Design review of a nanobody against a bacterial N-acetyltransferase domain

The target was an N-acetyltransferase domain-containing protein from Gammaproteobacteria, possibly a single domain of it. The site combined a helical face, rich in aromatic and charged residues, with neighboring strands and loops.

Target sequence: MDIHLSAVSEDEFDALFSVVKQSLYVYVDSVFGWDDDFQRHRLKTDYEPNWFYWIEVAAERVGLLCFKPYACAYHIHLLIVLPEFQNQQIGKAMMYELHHRAHRENRSRVTLSSFACNTNAIRFYQSLGYQVEARDEHFFSLAFSLADFQA

Starting nanobody: QVQLQESGGGLVQTGGSLRLSCKASGRIFGLIYRAWSRQAPGKQREFVASIFWRGPGTYYSGSVKGRFTVSRDNAKETVYLQMNDLKPEDSAVYYCAATFYYGPWGNLEFYDYWGRGTQVTVSS

Backbone model:
Amino acid sequence: MDIHLSAVSEDEFDALFSVVKQSLYVYVDSVFGWDDDFQRHRLKTDYEPNWFYWIEVAAERVGLLCFKPYACAYHIHLLIVLPEFQNQQIGKAMMYELHHRAHRENRSRVTLSSFACNTNAIRFYQSLGYQVEARDEHFFSLAFSLADFQA
Amino acid sequence: QVQLQESGGGLVQTGGSLRLSCKASGRIFGLIYRAWSRQAPGKQREFVASIFWRGPGTYYSGSVKGRFTVSRDNAKETVYLQMNDLKPEDSAVYYCAATFYYGPWGNLEFYDYWGRGTQVTVSS
């Protein structure tokens, strides 16, 4: 499976927002309350535009990725596979590509946070070798160590 | 860019009270959490308390729960820490912190913006 990342252009923000809302509304609303204007502001102004990518397979847009390099790591802010493309190993393939990219850049880890109530996402990351490093009633922090990474 | 400025530190007797303030300015609309941490000499920085900026949640470390109260004034973009029944082990530099991102409220790596700190000294 060939995964391709393409930059999200500024004129695609409404499409980006729709994907994020479709995926995260239920979790964000249950914990904090969803506010469209607040969430649009965060995604448009508080994240760097070059952290966002469309995930593409066979020239088809299948998801959205947001991650940033920091220190000797990557932090994944968003990994979203569109509902019609789920259960096709796209998430696993995307994470595999990120781990190899991080390894080639001599990074030591990949980190993320997941809503605690999103048990499917937590199981997915743990199945890839992510370890829970912190948790509270709302979130898990998970990390994948590249120290023992086998290419 | 986000600037955080703490105030209200000082010298206080054991059993006394202080109220710290942290004013945020700059590009602050999207901040989700405001938090307090502290660092005593020779120790690692530790989480103290945090507050959701747009909801009811407040959170505390076990060492301060029941004695400290975090609160906010959204119109002033200011978070407060009311510290009661102070003990010598509460002596530290107290730092205000903030983040735009969702994650565990007690994990200090989660917070991207930090103030310069204000000294609290609790005498015996």
């Amino acid at each position: 499976m060939d995964i391709h990342l393409s930059a999200v252009s500024e004129d695609e923000f409404d499409a980006l927002f729709s994907v994020v809302k479709q995926s995260l509304y239920v979790y964000v609303d249950s914990v904090f309350g969803w506010d469209d204007d607040f969430q649009r502001h965060r995604l448009k102004t508080d994240y760097e535009p070059n952290w966002f990518y469309w995930i593409e397979v066979a020239a088809e847009r299948v998801g959205l990725l947001c991650f940033k390099p920091y220190a000797c790591a990557y932090h994944i802010h968003l990994l979203i596979v569109l509902p019609e493309f789920q259960n096709q190993q796209i998430g696993k393939a995307m994470m595999y590509e990120l781990h190899h990219r991080a390894h080639r850049e001599n990074r030591s880890r990949v980190t993320l946070s997941s809503f605690a109530c999103n048990t499917n996402a937590i199981r997915f990351y743990q199945s890839l070798g992510y370890q829970v490093e912190a948790r509270d009633e709302h979130f898990f922090s998970l990390a994948f160590s590249l120290a023992d990474f086998q290419a | 860019q986000v600037q955080l400025q703490e105030s209200g530190g000082g010298l206080v007797q054991t059993g006394g009270s202080l109220r710290l303030s942290c004013k945020a300015s700059g590009r602050i609309f999207g901040l989700i959490y405001r938090a307090w941490s502290r660092q005593a000499p020779g120790k690692q920085r530790e989480f103290v308390a945090s507050i959701f900026w747009r909801g009811p949640g407040t959170y505390y470390s076990g060492s301060v729960k029941g004695r400290f109260t975090v609160s906010r004034d959204n119109a002033k973009e200011t978070v407060y820490l009311q510290m009661n029944d102070l003990k010598p082990e509460d002596s530290a530099v107290y730092y205000c912190a903030a983040t735009f991102y969702y994650g565990p409220w007690g994990n200090l790596e989660f917070y991207d913006y930090w103030g310069r700190g204000t000294q609290v000294t609790v005498s015996s």

Residues are numbered sequentially along each chain, not by an antibody scheme. All structures and binding outcomes here were computed predictions, not measurements. Each variant made one edit to the best design so far and was compared with it.

The first variant put arginine in place of the binder's Tyr59, a CDR2 residue that packed on target Glu137 and His138 and hydrogen-bonded to the latter. The edit left the predicted interaction about the same and was not kept. Arginine formed a salt bridge with target Asp136 instead, apparently an even trade.

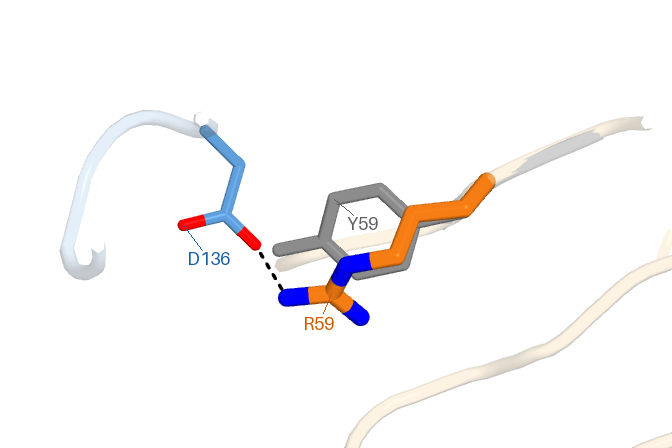
Arginine (orange) in place of Tyr59 (gray) beside target Asp136 (blue), with the old binder laid onto the new pose. In every panel, a dashed line is a polar contact in that particular model; a bond that most other predictions lack is treated as absent in the text.

Next came tyrosine in place of Trp105 in CDR3, which packed on and hydrogen-bonded to target Asp136 and Glu137. Predicted binding went up, and the edit was carried forward. Tyrosine kept most of those contacts, while the binder's Pro104 gained target Ala134 and Arg135. The smaller ring may have let the loop settle closer.

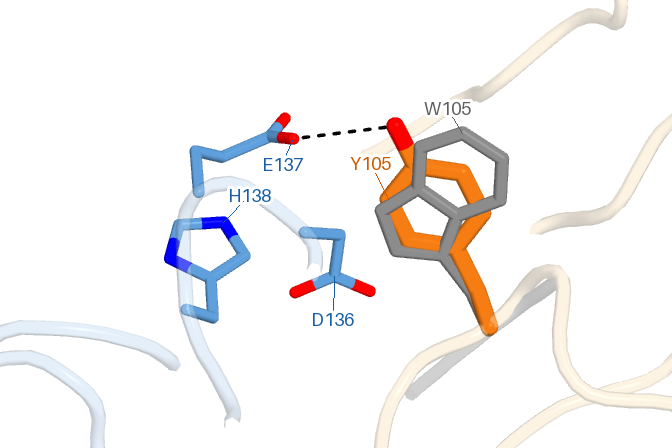
Tyrosine in place of Trp105, with target Asp136, Glu137 and His138.

Serine was tried in place of Phe29, a CDR1 residue resting on target Phe38 and His41. By the model's account this likely diminished binding, and phenylalanine stayed. Serine hydrogen-bonded to His41, which probably could not repay the lost nonpolar packing.

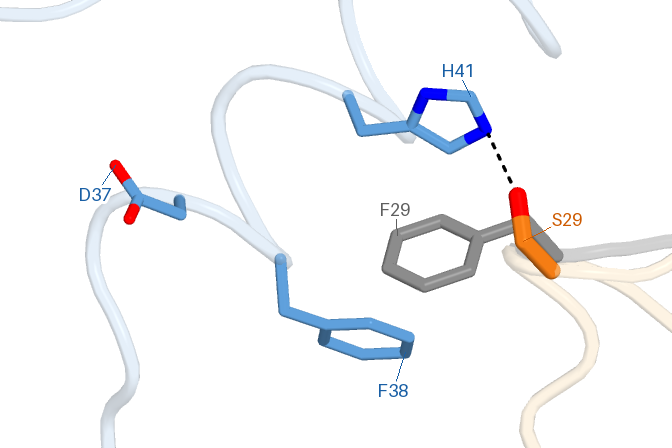
Serine in place of Phe29, with target Asp37, Phe38 and His41.

Arginine then went in place of Gly55 in CDR2, which had no steady target contact. The variant was predicted to bind better and became the best design so far. Arginine packed on target Phe32 and hydrogen-bonded to its backbone, suggesting that the long side chain reached unused surface.

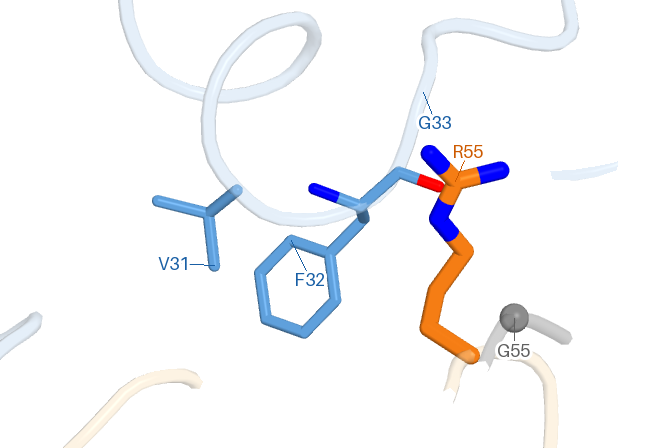
Arginine in place of Gly55, with target Val31, Phe32 and Gly33.

Another CDR2 edit put proline in place of Phe52, which packed on target Phe32 and His138. It left the modelled interaction essentially unchanged and was set aside. Proline made no steady contact, but the binder's Tyr33 picked up Phe32 and its Arg55 bonded to His138, perhaps compensating.

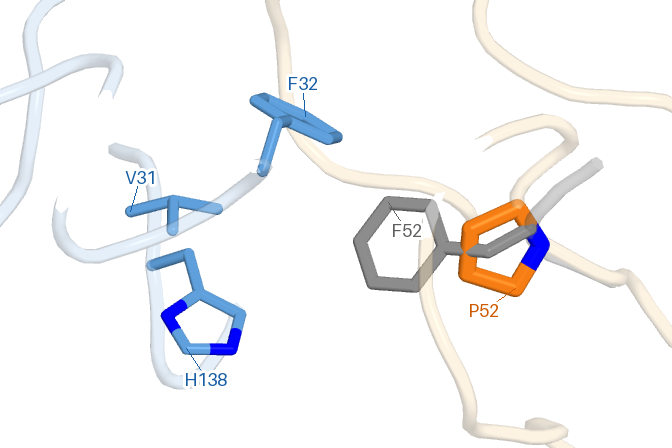
Proline in place of Phe52, with target Val31, Phe32 and His138.

Valine was tried in place of Phe29, the binder's contact with target Phe38 and His41. Computed binding was flat, so phenylalanine remained. Valine packed only on His41. Taken with serine, this suggested that nonpolar character mattered more here than an aromatic ring.

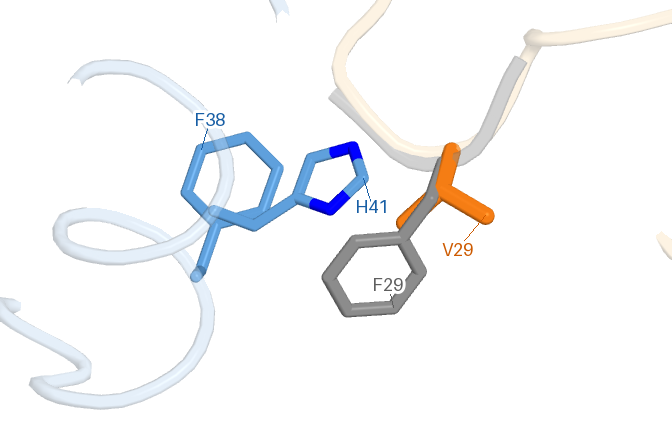
Valine in place of Phe29, with target Phe38 and His41.

Tryptophan followed in place of Phe52, which lay against target Phe32 and His138. The model indicated little effect on binding, and the edit was not adopted. The larger ring kept both contacts and added target Val31. With proline also tolerated, this position seemed to contribute little on balance.

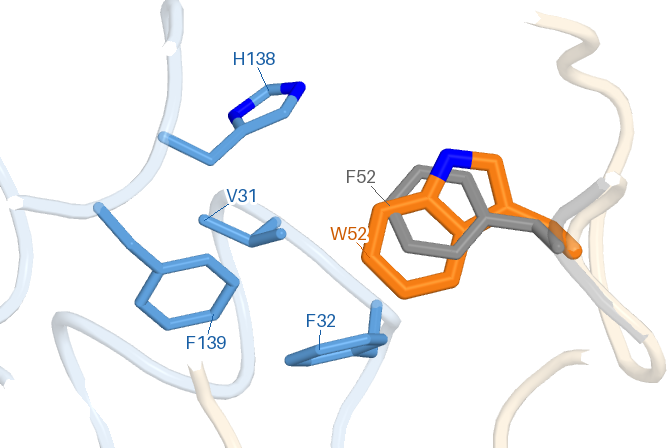
Tryptophan in place of Phe52, with target Val31, Phe32, His138 and Phe139.

In CDR3, glutamine went in place of Asn107, which hydrogen-bonded to target Ser141. The prediction was better than for the best design so far, and glutamine was kept. It held that bond and also packed on target Ala134, plausibly thanks to its extra methylene. The binder's Phe110 gained target Tyr70 as well.

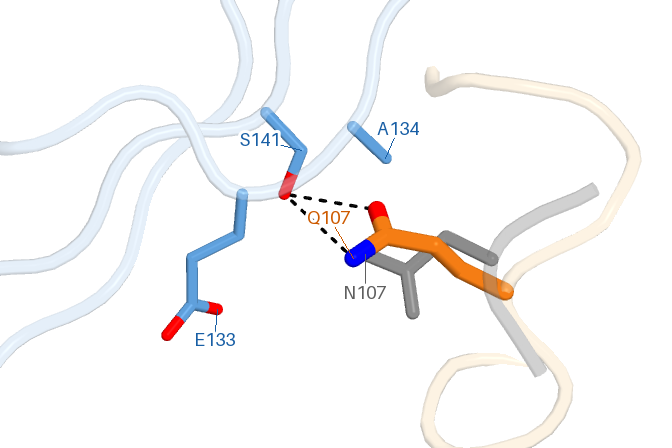
Glutamine in place of Asn107, with target Glu133, Ala134 and Ser141.

Glutamine was also tried in place of Asp112, the CDR3 residue in a salt bridge with target Lys68. The predicted interaction was about as strong as before, and aspartate stayed. Glutamine found no steady partner, so the bridge was probably worth little, as is common for charge pairs exposed to water.

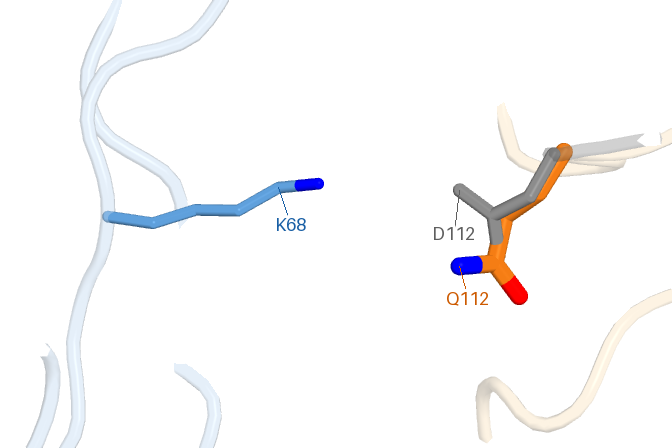
Glutamine in place of Asp112, with target Lys68.

The next edit was phenylalanine in place of Tyr102. This CDR3 tyrosine packed among target Val28, Phe32, Arg42, Phe115 and Phe139, hydrogen-bonded to Gln39 and Arg42, and bonded to Ser113 through its backbone. Predicted binding went down, and the edit was dropped. Phenylalanine kept the packing but none of the hydrogen bonds, implying that the hydroxyl helped anchor the ring.

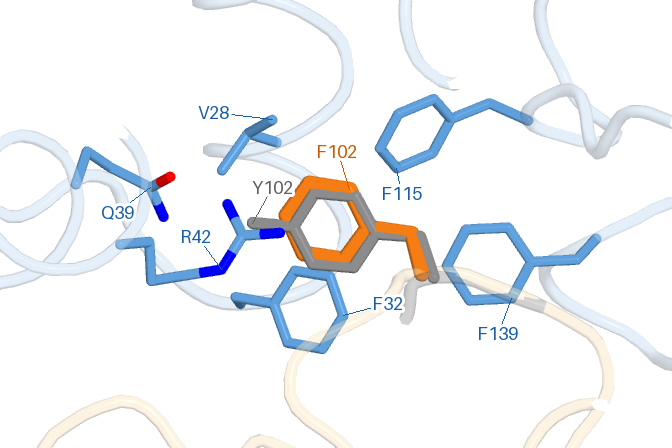
Phenylalanine in place of Tyr102, with target Val28, Phe32, Gln39, Arg42, Phe115 and Phe139.

Histidine was then put in place of Tyr102, in the same largely aromatic pocket. According to the model this greatly diminished binding, so tyrosine stayed. No reliable bound arrangement emerged, leaving no contacts to interpret. A smaller, more polar ring may neither fill the pocket nor reach target Gln39.

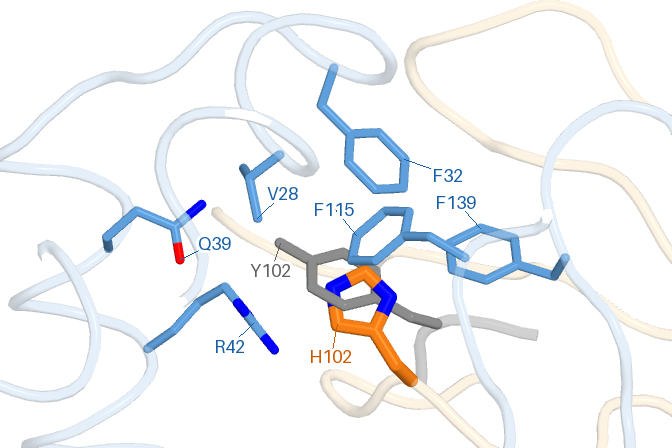
Histidine in place of Tyr102, with target Val28, Phe32, Gln39, Arg42, Phe115 and Phe139.

Aspartate went in place of the binder's Gln107, which touched target Ala134 and Ser141. The variant was predicted to be far worse and was discarded. Aspartate kept both contacts, so these did not explain the result. Unlike asparagine and glutamine it is negatively charged, and nearby target Glu133 may have repelled it.

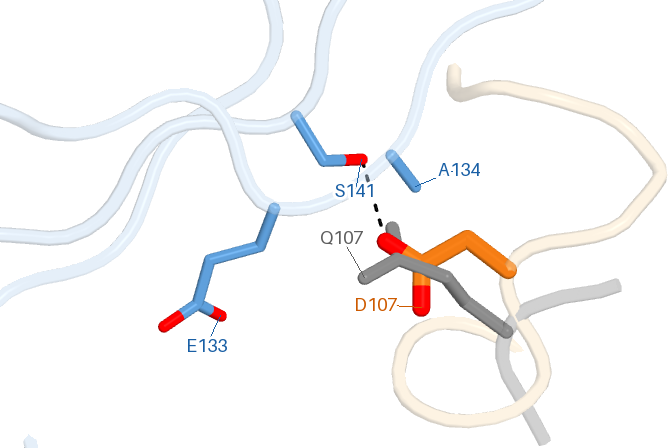
Aspartate in place of Gln107, with target Glu133, Ala134 and Ser141.

In CDR1, tyrosine was tried in place of Ile32, which packed on target Phe38. It greatly weakened the predicted interaction and was not kept. Tyrosine added packing on target Phe32 and Arg42 and a hydrogen bond to Gln39, gains that did not explain the fall. It may have crowded the binder's Tyr102, which used those same partners.

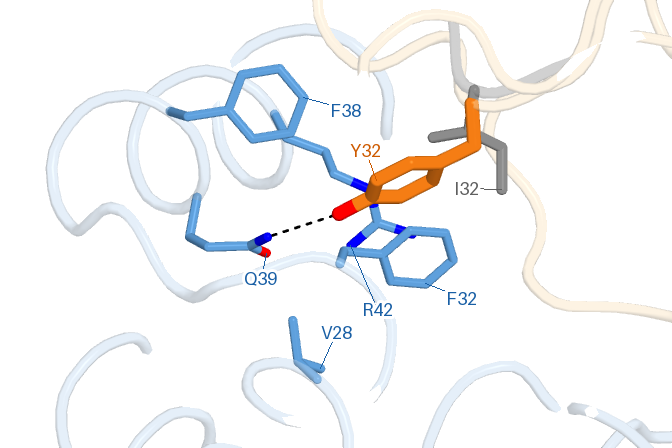
Tyrosine in place of Ile32, with target Val28, Phe32, Phe38, Gln39 and Arg42.

Leucine then went in place of Phe110, a CDR3 residue lying on target Tyr70, His75 and Thr111. Computed binding dropped sharply, and phenylalanine was retained. Leucine reached only Tyr70 and His75, and contacts shifted elsewhere in CDR3. A broad, flat ring probably suited this strand surface better than a branched chain.

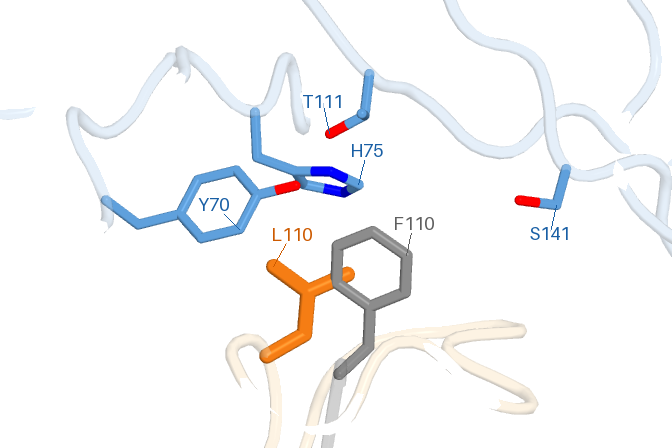
Leucine in place of Phe110, with target Tyr70, His75, Thr111 and Ser141.

Glutamate was put in place of Gly103 in CDR3, which only grazed target Ser113, Asp136 and Phe139. The model suggested that this enhanced binding, and the edit was carried forward. Glutamate packed on Ser113 and hydrogen-bonded to target Ser141, while the binder's Gln107 gave up its own bond to that serine. The side chain likely filled vacant space with a good hydrogen-bond acceptor.

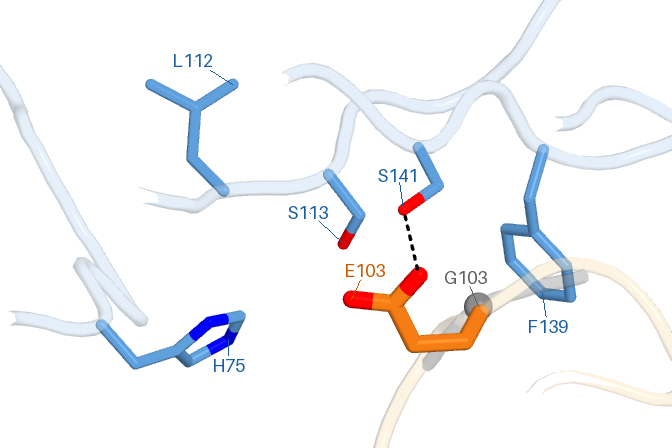
Glutamate in place of Gly103, with target His75, Leu112, Ser113, Phe139 and Ser141.

Leucine was tried in place of Gly30 in CDR1, whose backbone hydrogen-bonded to target Arg42. The prediction was far worse than for the best design so far, and glycine stayed. Leucine packed on target Phe38, His41 and Asp46, but the backbone bond disappeared, as did the packing of the binder's Phe100 on Arg42. The close approach probably depended on glycine's small size or flexibility.

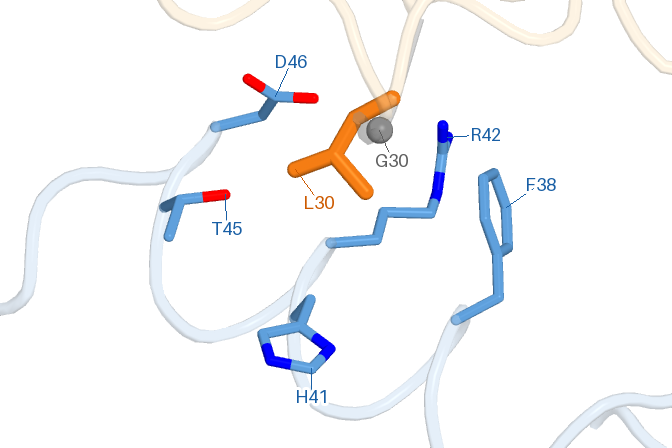
Leucine in place of Gly30, with target Phe38, His41, Arg42, Thr45 and Asp46.

Methionine went in place of Tyr33, a CDR1 residue that only brushed target Asp136 and Phe139. The edit severely weakened the modelled interaction and was rejected. The complex could not be placed with confidence. Such light contacts did not explain this, though the tyrosine may have supported the binder's own loops.

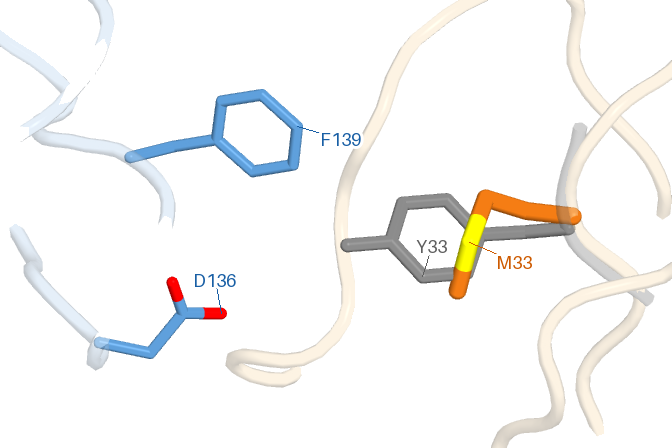
Methionine in place of Tyr33, laid onto the earlier design's pose, with target Asp136 and Phe139.

Histidine was tried again in place of Tyr102, now beside the binder's Glu103, with the tyrosine still in its pocket and bonded to target Gln39, Arg42 and Ser113. Predicted binding fell steeply, and tyrosine was kept. Again no dependable pose appeared, suggesting that the new neighbor could not make up for the lost anchor.

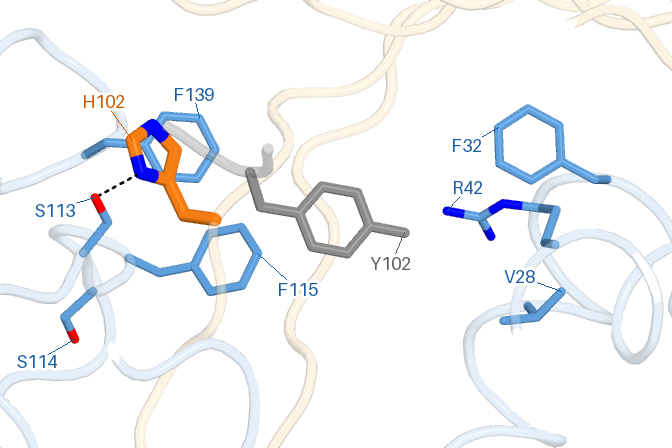
Histidine in place of Tyr102, with target Val28, Phe32, Arg42, Ser113, Ser114, Phe115 and Phe139.

The best design overall carried arginine in place of Gly55, glutamate in place of Gly103, tyrosine in place of Trp105 and glutamine in place of Asn107. It was predicted to bind far better than the starting nanobody, with a confidently modelled interface.

Final nanobody: QVQLQESGGGLVQTGGSLRLSCKASGRIFGLIYRAWSRQAPGKQREFVASIFWRRPGTYYSGSVKGRFTVSRDNAKETVYLQMNDLKPEDSAVYYCAATFYYEPYGQLEFYDYWGRGTQVTVSS

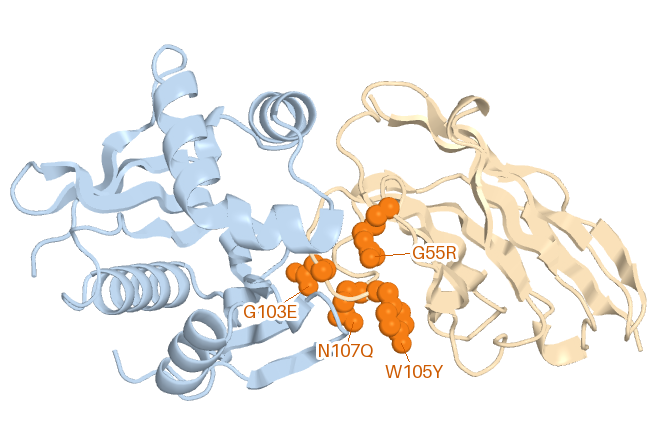
The final complex, with the target pale blue, the binder pale orange and the side chains that differ from the start as orange spheres.

For this target, the predictions favored an interface built on the binder's CDR3: Tyr102 for both pocket packing and hydrogen bonds, and aromatic Phe110 against target Tyr70, His75 and Thr111. Around these they favored binder Glu103 at target Ser141, Tyr105 at target Asp136, neutral Gln107 at target Ala134, and Arg55 reaching target Val31, Phe32 and His138. Binder Phe100, Tyr101 and Pro104 also made extensive contacts but were never varied.

In CDR1, the predictions favored a nonpolar side chain at position 29 and keeping Gly30, Ile32 and Tyr33. Binder positions 52, 59 and 112 tolerated the edits tried. The changes to avoid, on these predictions, were added bulk at binder positions 30 and 32, serine at 29, a negative charge at 107, and loss of the native ring or hydroxyl at 33, 102 or 110, even where the replacement kept or added contacts.